The target was a DNA-binding transcriptional regulator of the PadR family, from Microbacteriaceae.

Target sequence: MADNEMREPTFLVLAALADGPKHGYALIGEAETLSGGRVRLAVGTLYAALQRLAEQGLVREHGTEVVDGRHRRYHELTDAGAQALEAEAARLEQNAREARVRLGRRSRPASALRADQGGLGSGASRLRVRTAGAAS

Starting minibinder, 87 residues: GEKFKFSEEKLTEEELNDYMEEFMDLLYKKAKEKGLNKVTVKDGKFIFEKDPNKPYPEIDEKEMDKMFEEFLKNPKKFEEELDKLLQ

Structure prediction before any mutation:
């Protein structure tokens, strides 16, 4: 197993707290939004992440709100949590950048009959072309 | 009290949060009654601190979701099932 990399659920919880304190279930919704619908945190996953983050000093209880006699816990980033989030965001950004560089090296075959040249002075209808690789 | 809103209508975010906190409080309470004073997370699993003389089960993320759904349906029955699980 590689180094102690931040798991995506942990990253999403920290990111969800970046703009202010939230109660636990709001974090589930925020993580889903932040991931573009790709990740919906299970209850157990959320609370496991919160407990571990609290043990690591990255998150703490902001306080409890009393609503109709019920206590509602809110969570917030610590300074260390914000620093950890920033570091991981930077790492992910670097990885994404490198991936896009390598994808850019996958040039389409010249069989694409008309490269997009912005100029439509010929008036010829654009042909649909398929690269040889795309047809496989 | 059991204050579930069992219907085709979805619970509000705040209602779900309150039930989720009750669920987690119940889990923690039962673990303390069995002498487990820590809940450890490893590889996405909820692990109650093991007693070398009495191994306890590990609960993964999918199992936690199912347990929460069961809690919402019938908290009293769920509590009984949880007692069996933790022995």
């Amino acid at each position: 197993m590689a180094d102690n990399e931040m798991r995506e659920p942990t990253f999403l919880v920290l990111a969800a707290l970046a703009d202010g304190p939230k109660h636990g279930y709001a974090l589930i919704g925020e993580a889903e939004t932040l991931s573009g619908g790709r990740v919906r945190l299970a209850v157990g996953t959320l609370y496991a992440a919160l407990q571990r983050l609290a043990e690591q000093g990255l998150v703490r209880e902001h306080g409890t709100e009393v609503v109709d006699g019920r206590h509602r816990r809110y969570h917030e980033l610590t300074d260390a949590g914000a620093q950890a989030l920033e570091a991981e965001a930077a790492r992910l950004e670097q990885n994404a950048r490198e991936a896009r560089v390598r994808l850019g090296r996958r040039s389409r075959p010249a069989s694409a009959l008309r490269a997009d040249q912005g100029g439509l002075g010929s008036g010829a209808s654009r042909l649909r072309v398929r690269t040889a690789g795309a047809a496989s | 009290g059991e204050k579930f809103k069992f219907s085709e209508e979805k619970l509000t975010e705040e209602e779900l949060n309150d039930y989720m906190e009750e669920f987690m409080d119940l889990l923690y309470k039962k673990a303390k009654e069995k002498g487990l004073n820590k809940v450890t997370v490893k590889d996405g699993k909820f692990i109650f601190e093991k007693d070398p003389n009495k191994p306890y089960p590990e609960i993964d993320e999918k199992e936690m979701d199912k347990m929460f759904e069961e809690f919402l349906k019938n908290p009293k029955k769920f509590e009984e099932e949880l007692d069996k699980l933790l022995q």

The site centered on a largely hydrophobic helical surface of the target, formed by Gly24, Tyr25 and the stretch from Val43 to Ala48. Beside it, a target strand presented Arg70, Arg72 and Arg73. The binder laid its second helix across both regions, while two of its strands and its third helix gathered around target residues 42 to 51. Every structure and binding outcome described here was computed, and none was measured. Residues belong to the binder unless marked as the target's.

## Round 1: E13P, E14D, T40S

Swapping in E13P, E14D and T40S left predicted binding about as good as at the start. In the second helix, Pro13 lay against target Tyr25, whereas Glu13 had met target His23 and Ala26, and Asp14 added a salt bridge to target Arg72. Ser40, on the first strand, grazed target Glu55, and Phe23 lost target Val43. Gains and losses may have canceled, and the edits were not kept.

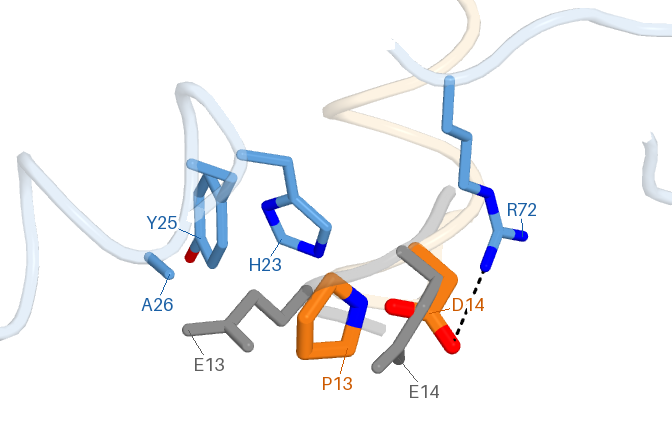
E14D and E13P near target His23, Tyr25, Ala26 and Arg72, with old side chains gray, new ones orange and target residues blue. The close-ups each come from a single predicted structure, whose polar contacts are dashed; the text counts only contacts that most of the models share.

## Round 2: E2L, E14D

Introduced together, E2L and E14D were neutral for predicted binding. Asp14 again paired with target Arg72 and also hydrogen-bonded to target His23, while Leu2 in the first helix only brushed target Arg70. The extra polar contacts brought no evident benefit, and the starting design remained the current lead.

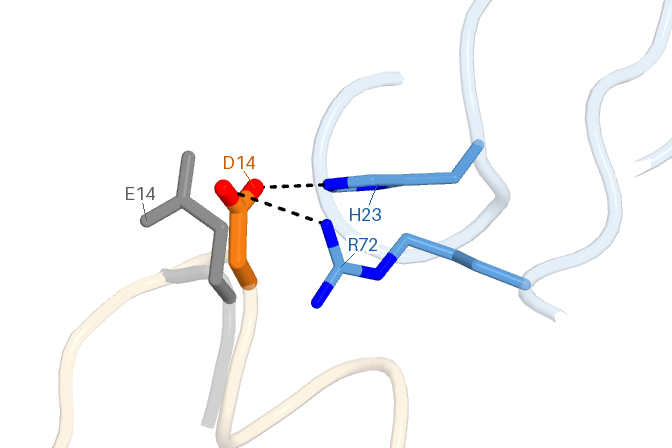
E14D beside target His23 and Arg72.

## Round 3: L16E, D18E, F46V

The set L16E, D18E and F46V was worth a look because it severely impaired predicted binding. No reliable pose emerged. Leu16 had covered target Tyr25, Asp18 had paired with target Arg70 and Arg72, and Phe46 on the second strand had rested on target Gly44, Tyr47 and Ala48. Charging one hydrophobic contact while shrinking another was plausibly costly.

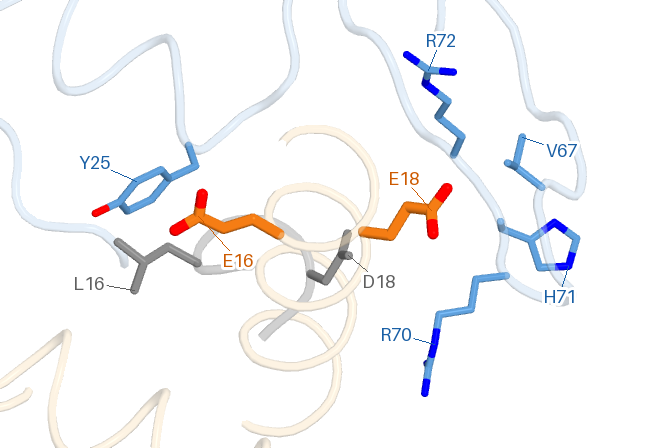
D18E and L16E with target Tyr25, Arg70 and Arg72.

## Round 4: E21W, F23L, V41M

Modeled next were E21W, F23L and V41M, which appeared to impair binding greatly. Glu21 had held target Arg73 by a salt bridge and a hydrogen bond to its backbone, a combination tryptophan cannot supply. Phe23 and Val41 had touched target Val43 and Ala48, respectively. With the variant's placement uncertain, any of the three could have contributed.

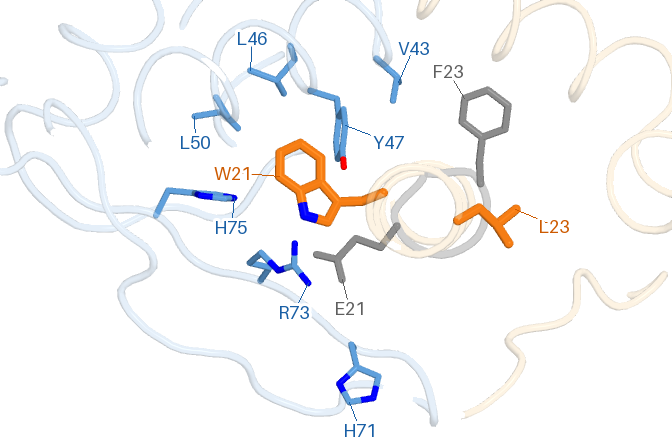
E21W and F23L with target Val43, Tyr47 and Arg73.

## Round 5: E14Q, F68L

With E14Q and F68L introduced, the computed verdict was impairment. The binder could not be placed confidently. Gln14 removed a negative charge beside target Arg72, and Leu68 in the third helix replaced a ring that had rested on target Val43. Either conservative change might have been responsible.

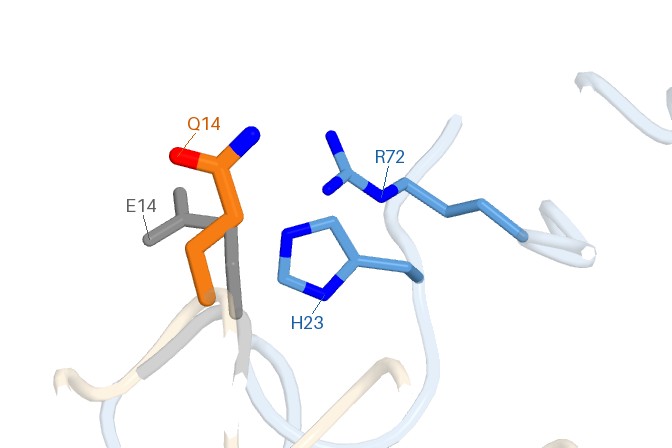
E14Q near target His23 and Arg72.

## Round 6: E13M, E14V, E21R, V41N

E13M, E14V, E21R and V41N likely made the binder far looser than the current lead, and the prediction gave no dependable pose. Three acidic side chains left the second helix, and Arg21 put positive charge where target Arg73 had found a partner. Repulsion was a reasonable suspect, as was placing polar Asn41 by target Ala48.

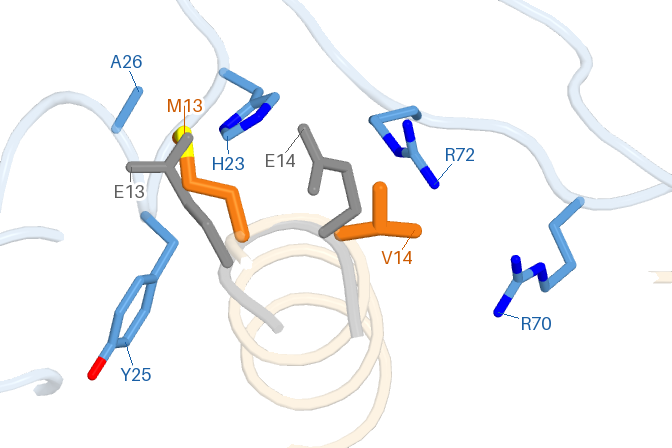
E13M and E14V overlaid on the earlier pose, with target His23, Tyr25 and Arg72.

## Round 7: S7E, L16M, E49Q

Swapping in S7E, L16M and E49Q gave a stronger predicted binder, which became the current lead. Only position 16 touched the target consistently, with methionine taking over leucine's contact on target Tyr25. Its flexible, sulfur-containing chain may have fitted the ring better, although indirect effects from Glu7 or Gln49 could not be excluded.

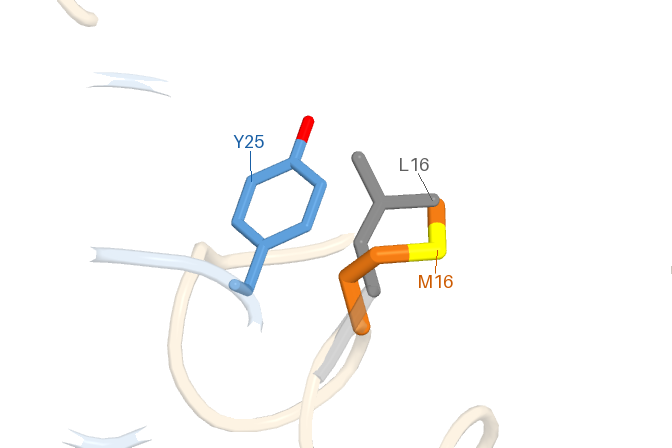
L16M against target Tyr25.

## Round 8: E2L, D18Q

Introduced into that design, E2L and D18Q improved predicted binding and were carried forward. Gln18 stayed against target Arg70 but gave up aspartate's salt bridge to target Arg72, and Leu2 made no lasting contact. Elsewhere, Asn17 gained a hydrogen bond to target His23, Met20 reached target Gly24, and the Val41 backbone bonded to target Glu55. Better overall seating may have outweighed the lost ion pair.

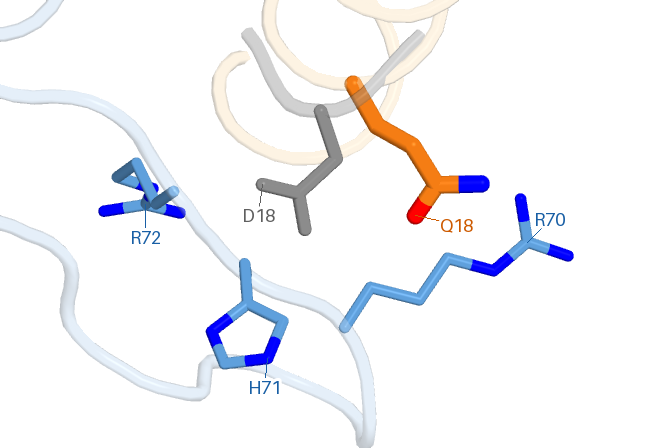
D18Q beside target Arg70, His71 and Arg72.

## Round 9: M16Y, M24T

M16Y and M24T deserved a look because they sharply weakened modeled binding. Met16 had lain on target Tyr25 and Met24 on target Tyr47. Tyrosine may have been too bulky for the first spot, or threonine too short and polar for the second, but there was no trustworthy pose to check.

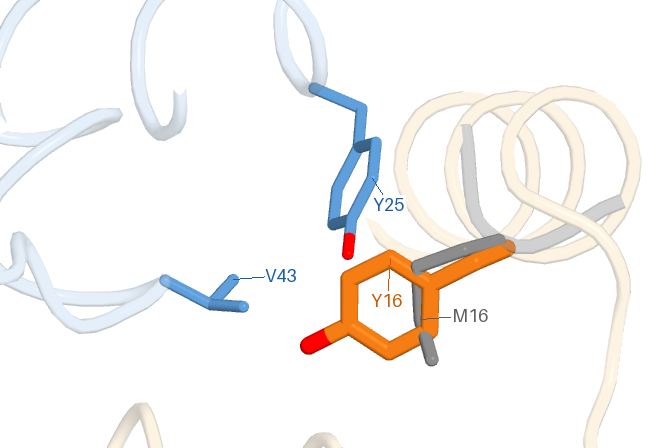
M16Y overlaid on the earlier pose, with target Tyr25 and Val43.

## Round 10: E14R, E21K, E22S, E61D

Here E14R, E21K, E22S and E61D were modeled, and they appeared to damage binding badly, leaving the pose unresolved. Glu14, Glu21 and Glu22 had faced the target's arginine-rich strand, so the new positive charges probably met repulsion. In the third helix, the shorter Asp61 may also have failed to reach glutamate's polar partners, target Arg7 and Thr45.

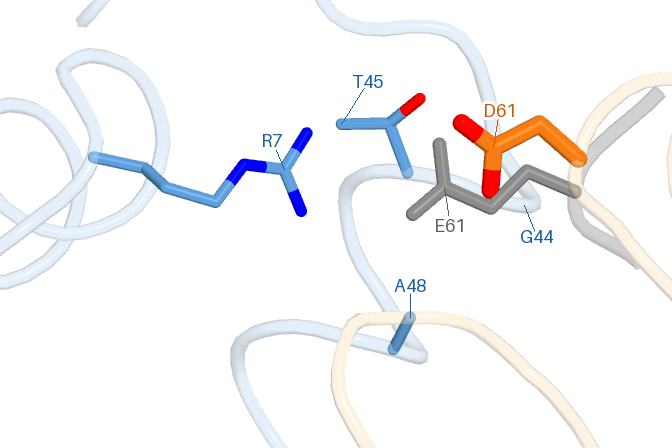
E61D overlaid on the earlier pose, with target Arg7, Gly44, Thr45 and Ala48.

## Round 11: E13P, Q18D

For E13P with Q18D, the predicted verdict was essentially no change, and the current lead stood. Pro13 kept glutamate's contact with target Tyr25. Asp18 formed salt bridges to target Arg70 and Arg72, but Glu14 lost its own to the latter, Asn17 lost its hydrogen bond to target His23, and Met20 left target Gly24. It looked like an even trade.

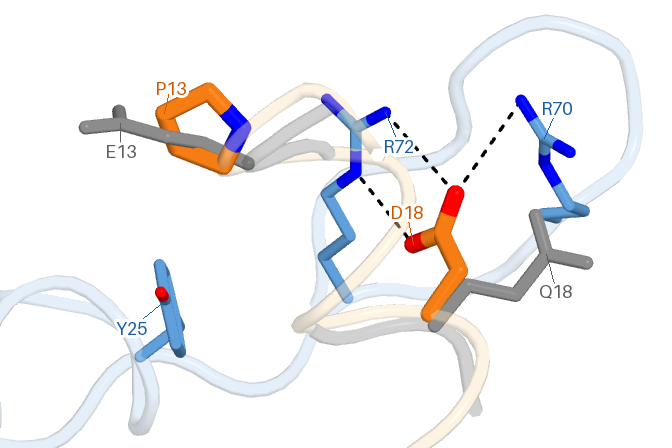
Q18D and E13P with target Tyr25, Arg70 and Arg72.

## Round 12: F4E, F6M, E13P

F4E, F6M and E13P made the binder tighter in prediction, and all were kept. In the first helix, Met6 reached target Tyr25, which Phe6 had not, while Glu4 had no consistent partner. Pro13 touched the same tyrosine, and Leu2 settled on target Ala42 and Val43 as Met20 left that valine. Since E13P had appeared in two neutral rounds, recruitment of the first helix seemed the likelier explanation.

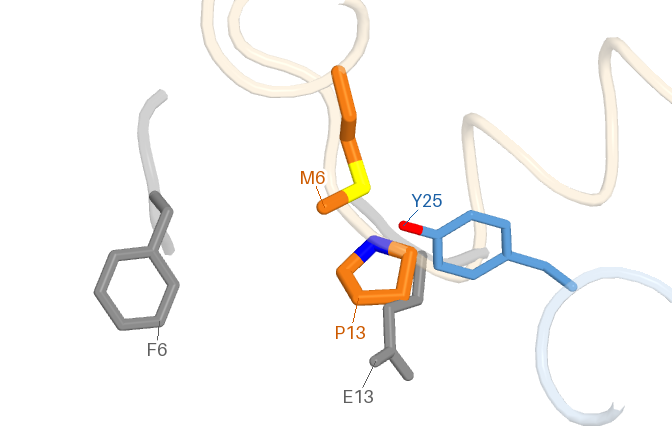
E13P and F6M around target Tyr25.

## Round 13: F46N, E61K

Swapping in F46N and E61K left a weaker predicted binder. Asn46 lost the phenyl ring's packing against target Tyr47 and Ala48. Lys61 still touched target Thr45, but without glutamate's hydrogen bond or its contacts with target Gly44 and Ala48. Both edits thinned the coverage of one target helix, which probably explained the decline.

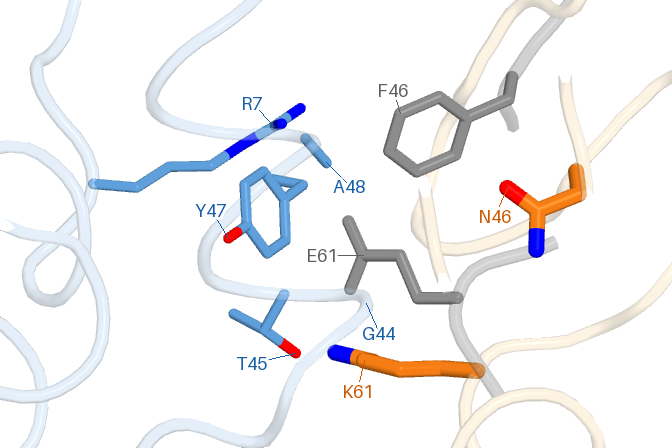
E61K and F46N with target Arg7, Thr45, Tyr47 and Ala48.

## Round 14: K3R, E21F, E61H

Introduced together, K3R, E21F and E61H were a large setback for computed binding, with no convincing pose. Lys3 had only skimmed target Tyr25 and Glu32. Suspicion fell more on the two lost carboxylates, which had hydrogen-bonded to the backbone of target Arg73 and to target Thr45, and which rings would replace poorly.

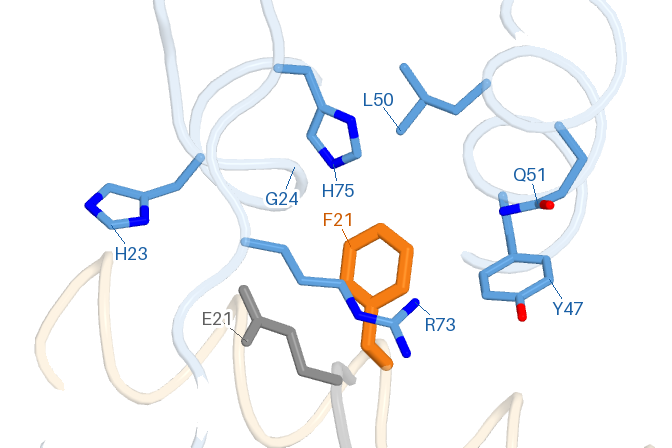
E21F with target Tyr47, Leu50, Arg73 and His75.

## Round 15: L27V, T40S

L27V and T40S merited a look because they improved predicted binding, and the variant became the current lead. Position 27 in the second helix had no regular target contact before or after. Ser40 lightly touched target Gln51 as well as target Glu55, which Thr40 had already grazed. These marginal contacts did not explain the gain.

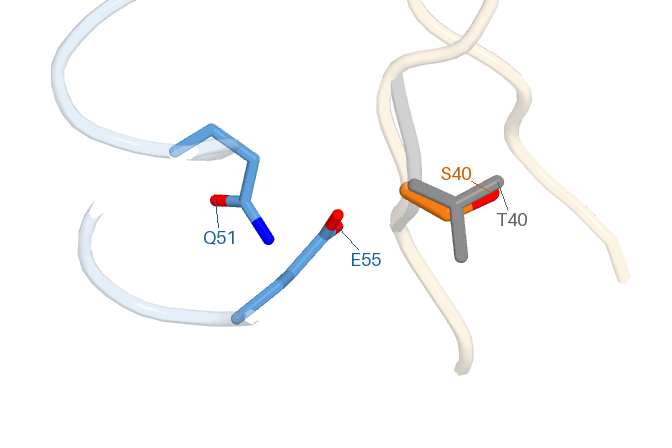
T40S near target Gln51 and Glu55.

## Round 16: M6Y, K10G, P13E, Q18D

The next model carried M6Y, K10G, P13E and Q18D, which appeared to impair binding. Glu13 added contacts with target His23 and Ala26, Asp18 paired with target Arg70 and Arg72, and loop position 10 stayed off the interface. However, Tyr6 lost target Tyr25, Leu2 lost target Val43, and Glu4 lost a salt bridge it had by then formed with target Arg40. Disengaging the first helix apparently cost more than the new contacts repaid.

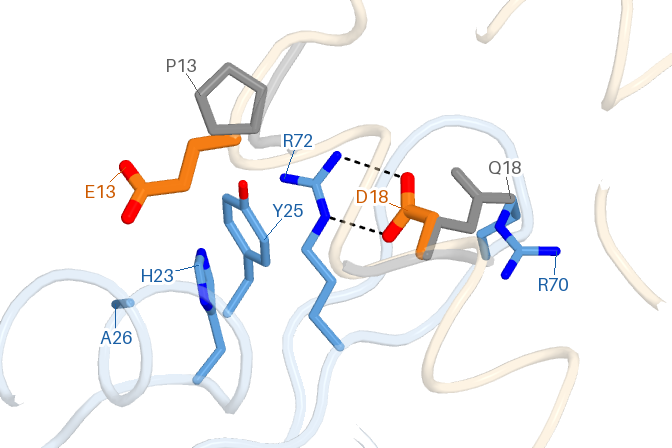
Q18D and P13E with target His23, Tyr25, Arg70 and Arg72.

## Round 17: M20R, E21K, K42E

Once M20R, E21K and K42E were introduced, the computed verdict was severe impairment, and the pose was uncertain. Met20 had nestled among target Gly24, Tyr25, Ile28 and Tyr47, presumably a poor home for a charge. Lys21 reversed the charge facing target Arg72 and Arg73. Lys42 had lacked a stable target partner, making its replacement a less obvious cause.

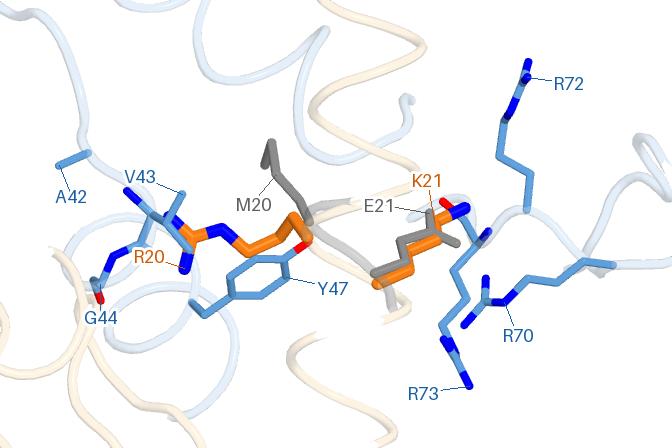
M20R and E21K overlaid on the earlier pose, with target Val43, Tyr47, Arg72 and Arg73.

## Round 18: E9K, K34N, P57V, D60T

E9K, K34N, P57V and D60T were predicted to make the binder tighter than the current lead, and were adopted. None of these positions, spread over the first two helices and the third strand, held a target contact before or after, and Val39 lost its backbone hydrogen bond to target Gln51. The contacts therefore offered no explanation.

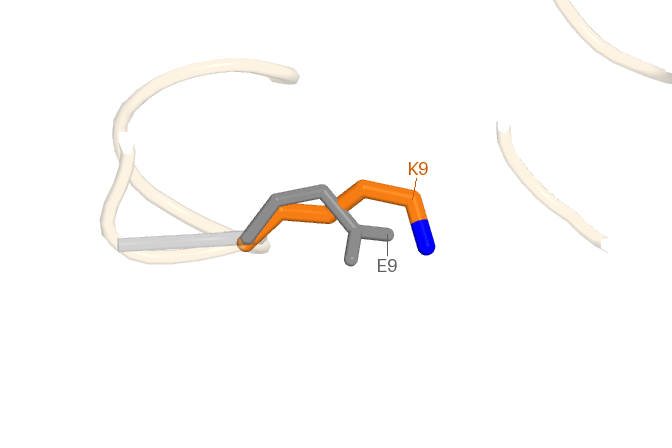
E9K, with no target residue near enough to be drawn.

## Round 19: V41M, D65W

Swapping in V41M and D65W left a far weaker predicted binder, and the pose shifted. Asp65 had hydrogen-bonded to the backbone of target Val43 and Gly44, at the start of a helix, where a carboxylate is well suited. Trp65 instead leaned on target Tyr25 and Val43. Met41 met target Gly44 and Thr45, abandoning valine's contacts with target Ala48, Gln51 and Glu55, and Leu2, Glu4 and Met6 lost their partners. Added bulk at either position may have displaced the binder.

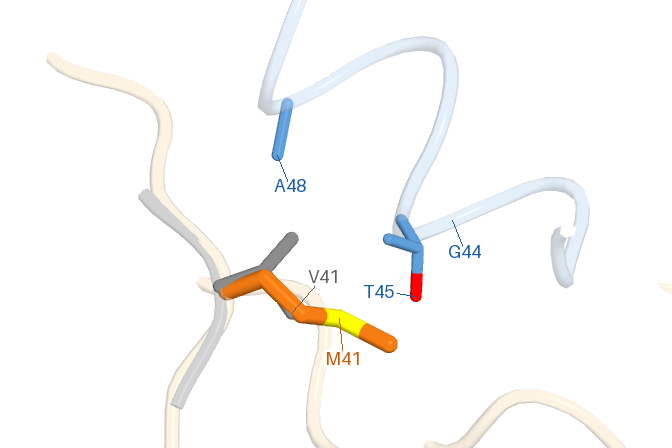
V41M with target Gly44, Thr45 and Ala48, the old binder overlaid on the new pose.

## The final design

The best design came from round 18 and accumulated the edits of rounds 7, 8, 12, 15 and 18. Its predicted binding was far better than the starting design's, and its interface was modeled with confidence.

Final sequence: GLKEKMEEKKLTPEEMNQYMEEFMDLVYKKAKENGLNKVSVKDGKFIFQKDPNKPYVEITEKEMDKMFEEFLKNPKKFEEELDKLLQ

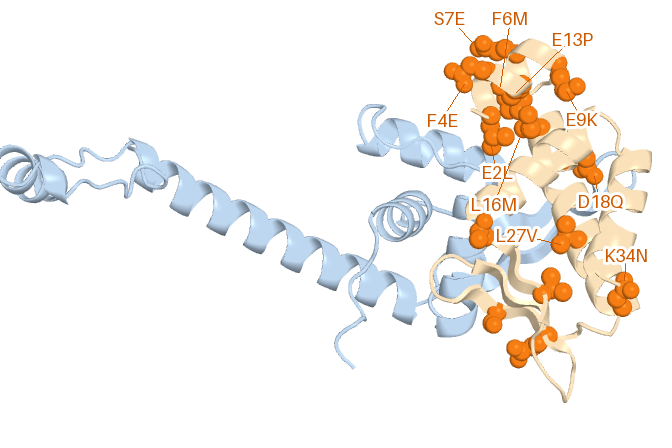
The whole final complex, with the target pale blue, the binder pale orange and side chains that differ from the start as orange spheres.

## What this target wants from a binder

The predictions favored nonpolar coverage of the target's helical surface. Met20 sat centrally, with Met6, Pro13 and Met16 around target Tyr25. Leu2, Phe23 and Phe68 covered target Val43, Met24 and Phe46 met target Tyr47, and Val41 and Met64 lay on target Ala48 and Gly44, respectively.

Around that core, they favored well-placed polar groups: Asn17 bonding to target His23 and the neighboring backbone, Glu21 and Asp25 at target Arg73, Glu61 at target Arg7 and Thr45, Asp65 at the backbone of target Val43 and Gly44, and Glu4 at target Arg40. Positions 13, 14 and 18 tolerated some change, but variants with extra salt bridges there showed no predicted gain.

The predictions disfavored variants that replaced Glu21 or Glu61, put charge at 16 or 20, shrank Phe46, or enlarged 41 and 65 together. Those edits always came in groups, so their individual costs remained inferences. Overall, the models favored keeping the hydrophobic center intact, facing the target's arginines with acidic or neutral side chains, and letting the first helix extend the interface.